Editing a minibinder against the ribonuclease P protein

The starting design was a 77-residue minibinder that laid its first helix and first strand against the protein component of ribonuclease P from Alphaproteobacteria.

Target sequence: MIERLKKRADFLQAARGKRAAMPGLVLQMRPHQEKDGDSPFRVGFTVTKKVGNAVVRNRAKRRLRAAAEAMLPRYGLPGRDYVVIGRAGTLSRPFALLLGDLERALAKVHGRAHLSPSDPSIPGSAVSETHPDDDRRKS

Starting design: MSDEEIFELMLDLTDYAAKMIIEYDAQGYNAVQWSEEKNGELYVGLKFEKITEEGRKELKLIMTVEEFKEFIEKYEQ

In silico complex, binder last:
């Protein structure tokens, strides 16, 4: 079970840590300053008013919580506070891609080497796979 | 600045820079942003990193809030 950030002070302290922006979310991470690395990680969620009204923001928060529950048990590191932040794209991004966003954001804030598309061993990026259909494209 | 003001400001600055950060990520640059407070003034850090055949390339910038906004505005022009 993932421990949640509940206190506002803890949320505010996470803002002083590292952050990585992805198309579907922003991730903040801060190591616990006064604890060693044995304590469980904690996660909080927020969505700014810019994203929409309360109904829209709550829907975005539910998507972020679902993504965190899927990814943090495997990729979260002890001794860290995470805050997952909703963006305008949080609701429109296919959920599988939102999971990938969170995984990559975690790697970035942890300082791990990111797998780069520039790796020449990777075949051309045009793989003929059907993605979840999103027939609305912003022009 | 109060902790609440810093929190809201950093959210706004992250949204402000998000397009640039995401576009650089698509080009293979890992971008990470943070804040530093020195003598009561808030600075914004931004690091870009790319792994190449020659090794790791890194650019690290630390700017005042105003310098950060100007940097992003120039990028988007």
């Amino acid at each position: 079970m993932i421990e949640r950030l509940k206190k506002r002070a803890d949320f505010l302290q996470a803002a002083r840590g590292k952050r990585a922006a992805m198309p579907g979310l922003v991730l903040q991470m801060r190591p616990h300053q006064e604890k060693d690395g044995d304590s469980p990680f904690r996660v909080g969620f927020t969505v700014t008013k810019k994203v929409g009204n309360a109904v829209v923001r709550n829907r975005a928060k539910r998507r972020l919580r679902a993504a965190a529950e899927a990814m943090l048990p495997r990729y979260g590191l002890p001794g860290r506070d995470y805050v997952v932040i909703g963006r305008a794209g949080t609701l429109s991004r296919p959920f599988a891609l939102l999971l990938g966003d969170l995984e990559r954001a975690l790697a970035k804030v942890h300082g791990r080497a990111h797998l780069s598309p520039s790796d020449p061993s990777i075949p051309g990026s045009a793989v003929s796979e059907t993605h979840p259909d999103d027939d609305r494209r912003k022009s | 600045m109060s902790d609440e003001e810093i929190f809201e400001l950093m959210l706004d600055l992250t949204d402000y820079a998000a397009k640039m950060i995401i576009e650089y990520d698509a080009q293979g640059y890992n971008a990470v942003q943070w804040s530093e407070e020195k003598n009561g003034e808030l600075y914004v850090g931004l690091k870009f990193e790319k792994i190449t055949e020659e090794g790791r390339k890194e650019l690290k910038l630390i700017m005042t809030v105003e310098e950060f906004k100007e940097f992003i505005e120039k990028y988007e022009q």

Along the binder's helix, Asp3, Glu4 and Asp25 formed salt bridges with basic target residues, while Phe7, Leu11 and Ile22 rested on nonpolar ones. On the strand, Gln33 made a backbone-to-backbone hydrogen bond with target Arg19. All structures and binding effects here are computed estimates, still to be confirmed by experiment. Each trial edited the best binder so far, called the reference, and was compared with it.

1. Leu11Asn, in the first helix, was predicted to weaken binding. Leucine had packed against target Ile85, whereas asparagine hydrogen-bonded to target Arg19 and touched target Thr48. The binder shifted and its Asp25 lost a salt bridge to target Lys108, so losses may have outweighed the new bond.

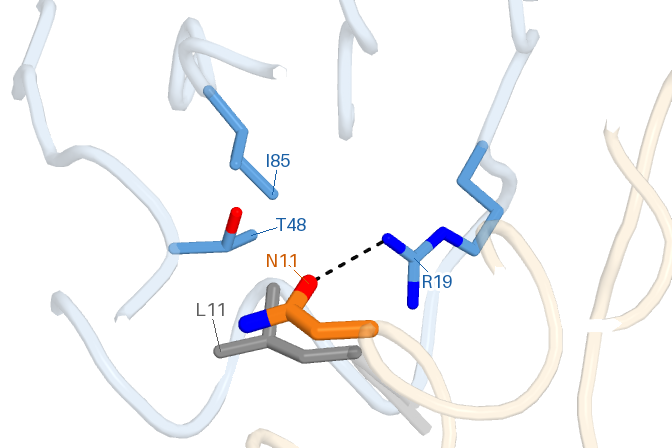
Leu11Asn is shown with the old side chain gray, the new one orange, and target Arg19, Thr48 and Ile85 blue. These views use one predicted model apiece and draw its polar contacts as dashes; only those that persist from model to model count as bonds in the text.

2. Trp34Tyr, in the first strand, was predicted to be deleterious. Tryptophan had leaned on target Lys18. With the smaller ring, the binder could not be placed reliably, leaving the cause unclear.

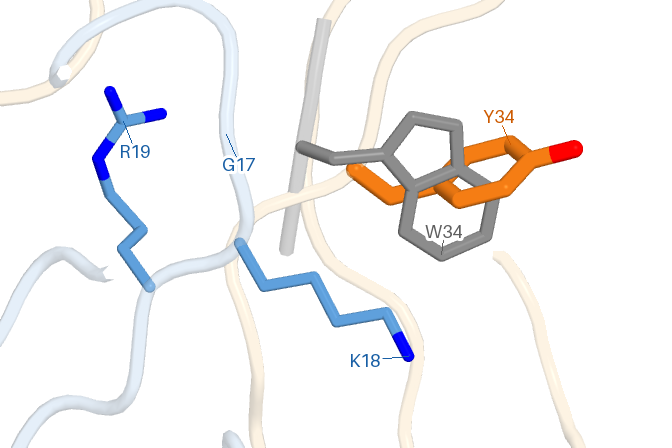
Trp34Tyr is overlaid on the reference pose near target Gly17, Lys18 and Arg19.

3. Ile22Phe, in the first helix, was predicted to strengthen binding and entered the reference. Phenylalanine kept isoleucine's contacts with target Met22 and Pro23 and also reached target Ala21 and Arg87, probably covering this largely nonpolar patch better. As the binder shifted, its Asp15 gained a salt bridge to target Arg87, though its Thr14 lost a hydrogen bond to target Arg19.

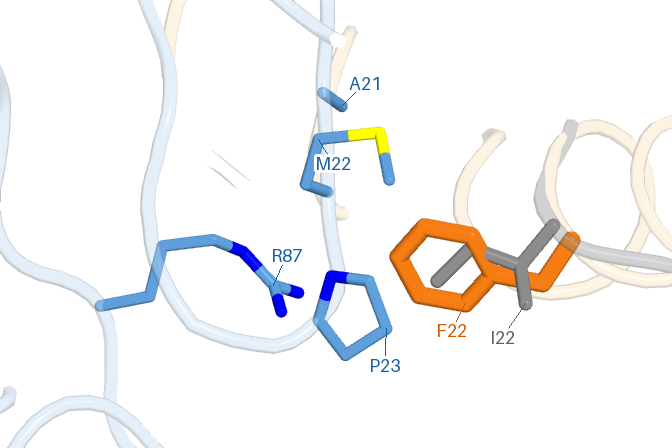
Ile22Phe appears beside target Ala21, Met22, Pro23 and Arg87, with the old binder overlaid on the new pose.

4. With Ser35Arg, in the first strand, the design was predicted to bind far more weakly. Serine had only grazed target Ala15 and Arg16. Arginine lay near the latter's like charge, and the binder sat differently on the target. This particular design may have been unable to accommodate the long side chain in its existing position.

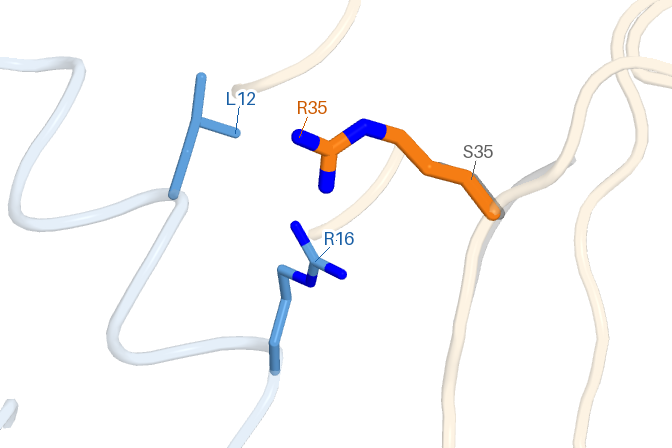
Ser35Arg appears near target Leu12 and Arg16, with the old binder overlaid on the new pose.

5. Leu11Asn, Ala18Glu and Trp34Tyr together were predicted to be strongly deleterious. In the reference, binder Leu11 packed against target Ile85, while binder Ala18 and Trp34 just brushed target Arg87 and Gly17, respectively. No dependable complex emerged, and no single edit could be blamed.

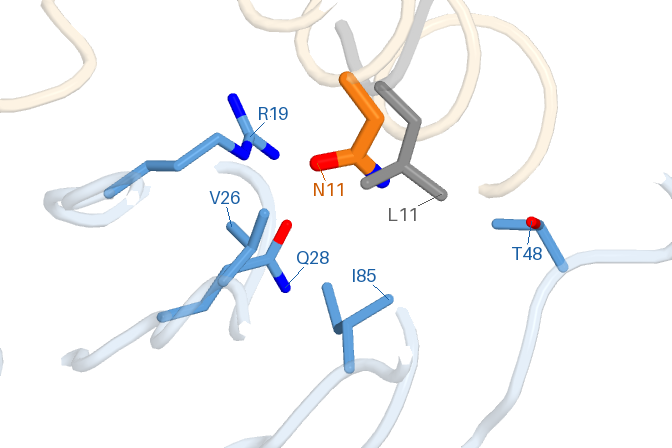
Leu11Asn is superimposed on the reference pose among target Arg19, Val26, Gln28, Thr48 and Ile85.

6. Leu11His, combined with Glu49Trp and Lys50Ile in the second strand, was predicted to weaken binding greatly. Binder Leu11 had rested on target Ile85 and binder Glu49 on target Ala113, while binder Lys50 had no consistent partner. The variant's placement was uncertain, and the three effects could not be separated.

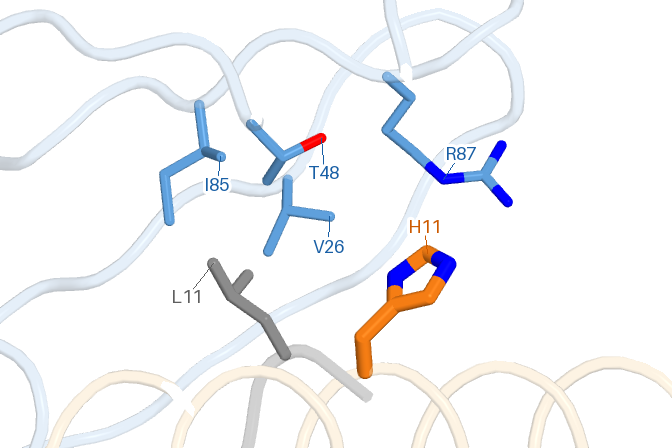
Leu11His is overlaid on the reference pose near target Val26, Thr48, Ile85 and Arg87.

7. Phe22Glu was predicted to be highly deleterious. The ring had covered target Ala21, Met22, Pro23 and Arg87. The variant gave no trustworthy arrangement, but a carboxylate, which is costly to strip of water, plausibly suited this mostly nonpolar surface poorly.

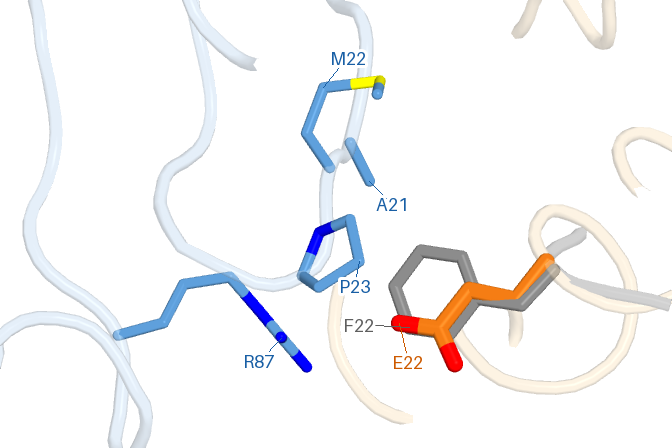
Phe22Glu is superimposed on the reference pose beside target Ala21, Met22, Pro23 and Arg87.

8. Gln33Leu, in the first strand, was predicted to be neutral and was not kept. The backbone hydrogen bond to target Arg19 survived, as is reasonable for a bond that uses no side-chain atoms. The binder shifted, and its Glu4 lost contact with target Leu12.

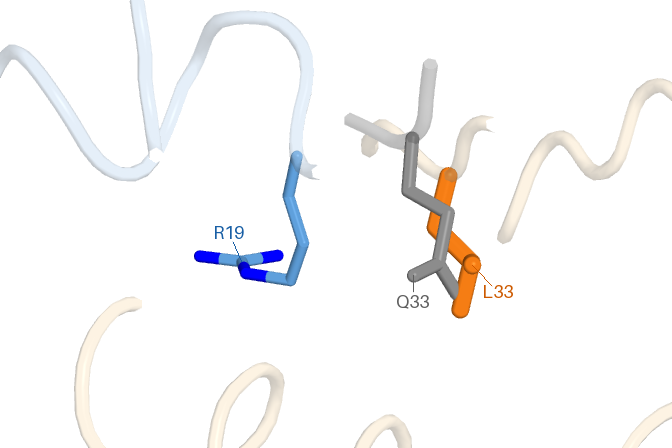
Gln33Leu is shown beside target Arg19.

9. The Asn30Asp variant was predicted to bind much more weakly. This first-strand asparagine had packed against target Lys108 and hydrogen-bonded to target His114. With aspartate, no reliable binding mode was found. The site may need the amide's ability to donate a hydrogen bond more than it needs a negative charge.

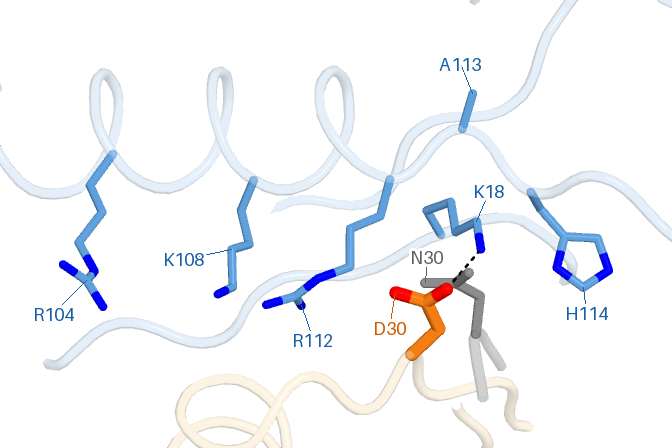
Asn30Asp is shown among target Lys18, Arg104, Lys108, Arg112, Ala113 and His114.

10. Trp34Tyr, now alone on the reference carrying Phe22, was predicted to weaken binding sharply. Tryptophan only skimmed target Gly17 here, so its contacts did not explain why the variant lacked a convincing placement. Perhaps the larger ring supported the binder's own fold.

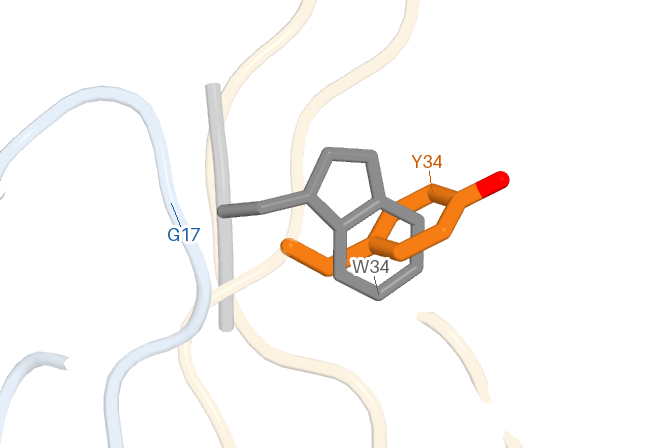
Trp34Tyr is overlaid on the reference pose next to target Gly17.

11. Three edits in the first helix, Glu4Ile, Asp15Trp and Gln27Tyr, were predicted to be severely deleterious. Binder Glu4 and Asp15 had formed salt bridges with target Arg8 and Arg87, respectively, while binder Gln27 made no lasting contact. Removing both acids was a plausible cause, although the new complex was poorly defined and no edit was tested alone.

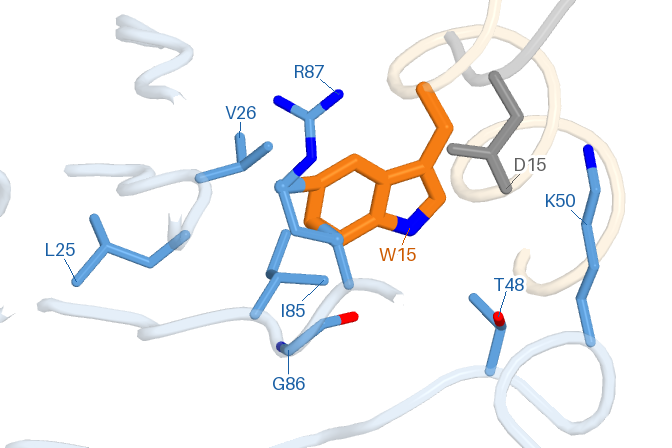
Asp15Trp is shown with target residues including Thr48, Lys50, Ile85 and Arg87.

12. With Leu11Asn, Ala18Glu and Gln33Leu, the design was predicted to bind more tightly, and all three edits were carried forward. Binder Asn11 traded packing on target Ile85 for a hydrogen bond to target Arg19 and contact with target Thr48. Binder Glu18 formed a salt bridge with target Arg87, which alanine had scarcely reached. Binder Leu33 kept its backbone bond to target Arg19 and added packing there, and as the binder shifted, its Met10 backbone and Thr14 also hydrogen-bonded to that arginine. Since neither Leu11Asn nor Gln33Leu had helped alone, the gain may have come from Glu18 or from cooperation among the edits.

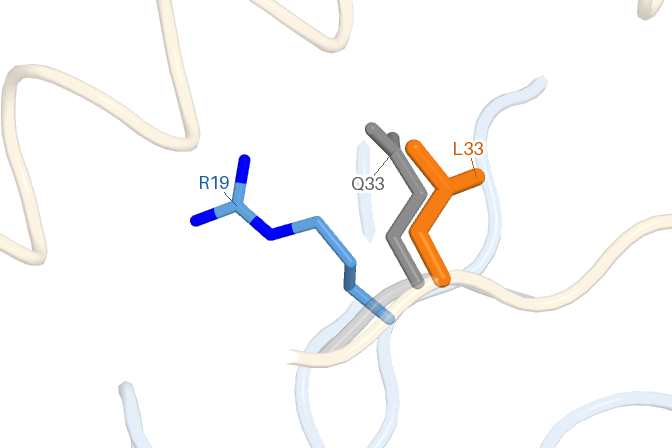
Gln33Leu is shown next to target Arg19.

13. Ser35Arg, tried on this new reference, was predicted to be beneficial and was retained. Serine had hardly met target Ala15 and Arg16, but arginine now packed against the latter despite their like charges. The binder only shifted, whereas in trial 4 it had taken a different position, so the three intervening edits may have anchored it enough for this packing to pay off. The gain came even though binder Lys47 neared the like-charged target Lys18, and binder Phe7 and Val32 lost some packing.

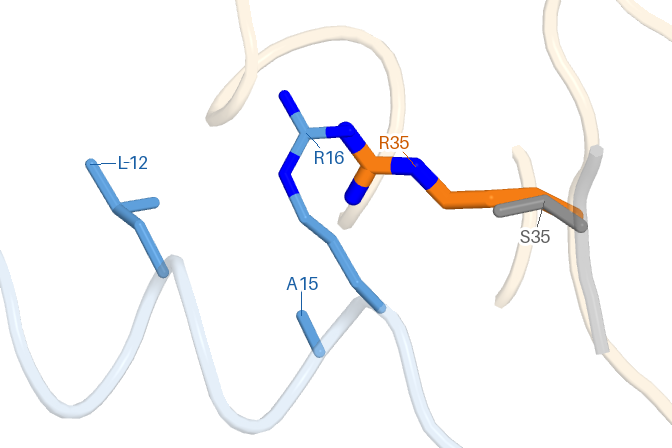
Ser35Arg is shown with target Leu12, Ala15 and Arg16.

14. Asp25Leu, late in the first helix, was predicted to weaken binding drastically. Aspartate had bridged target Arg104 and Lys108. Leucine cannot pair with either charge, which probably explained why the variant found no well-defined position.

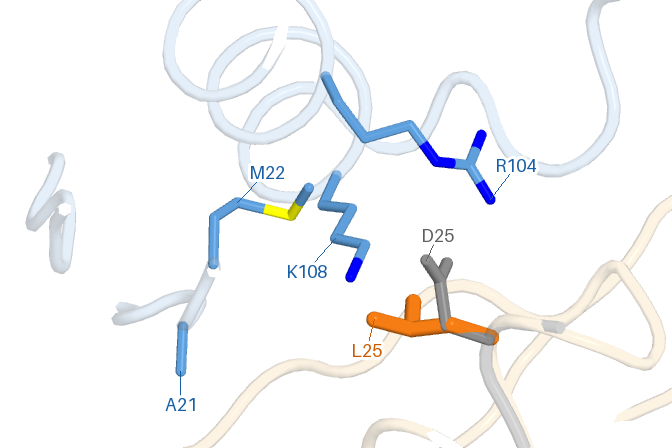
Asp25Leu is overlaid on the reference pose near target Ala21, Met22, Arg104 and Lys108.

15. Trp34Gln and Arg35Asp, with Arg56Asn in the third strand, were predicted to be strongly deleterious. Binder Arg35 had packed against target Arg16, while binder Trp34 lightly touched target Gly17 and Lys18, and binder Arg56 grazed target Thr130. An acid beside target Arg16 might have looked attractive, but no credible complex resulted, and any of the edits could have been responsible.

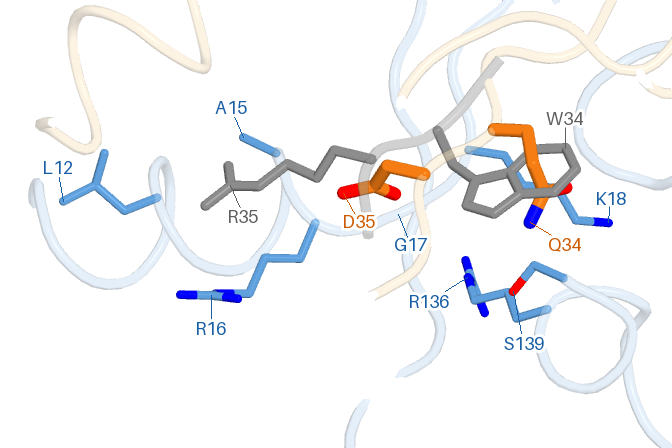
Arg35Asp and Trp34Gln are superimposed on the reference pose near target residues including Arg16, Gly17 and Lys18.

16. With the reversion Leu33Gln, the design was predicted to bind far more weakly. Leucine had provided both a backbone bond and packing at target Arg19, and glutamine left the binder's placement uncertain. The opposite swap had been neutral in trial 8, where leucine lacked that packing, which suggested that it mattered once it lay against the arginine.

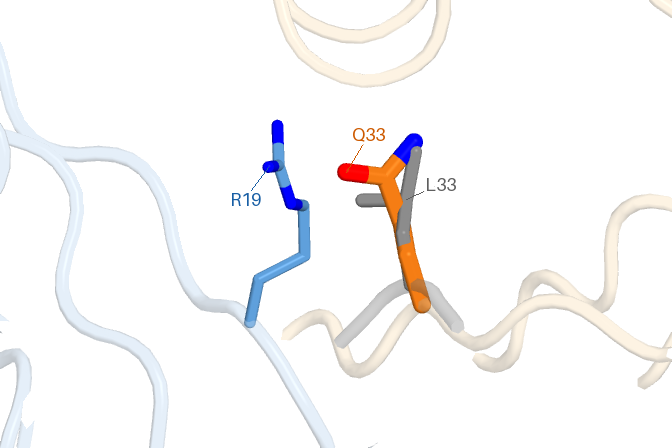
Leu33Gln is overlaid on the reference pose beside target Arg19.

The best design came from trial 13 and carried Leu11Asn, Ala18Glu, Ile22Phe, Gln33Leu and Ser35Arg. It was predicted to bind far more tightly than the starting design, with a confidently modelled interface.

Final design: MSDEEIFELMNDLTDYAEKMIFEYDAQGYNAVLWREEKNGELYVGLKFEKITEEGRKELKLIMTVEEFKEFIEKYEQ

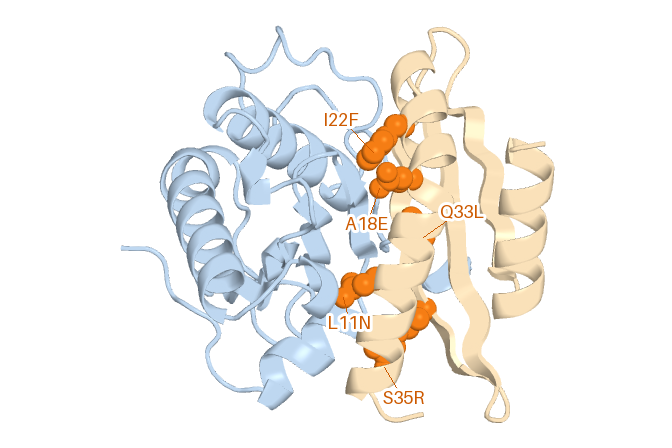
The final complex is shown with the target pale blue, the binder pale orange, and side chains that differ from the start as orange spheres.

Overall, the predictions favored a binder helix that met this basic target with acids: Asp3 at target Arg16, Glu4 at target Arg8, Asp12 at target Lys50, Asp15 and Glu18 at target Arg87, and Asp25 at target Arg104 and Lys108. They favored an aromatic ring at binder position 22, over target Ala21, Met22 and Pro23. They also favored surrounding target Arg19 with hydrogen bonds from binder Asn11 and Thr14, and with backbone bonds and nonpolar packing from binder Met10 and Leu33.

The predictions argued against glutamate at binder position 22, leucine at 25, aspartate for the amide at 30, and tyrosine for tryptophan at 34. Binder Asn11, Leu33 and Arg35 were favored only in the company of other edits, so their predicted value appeared to depend on how the rest of the binder sat.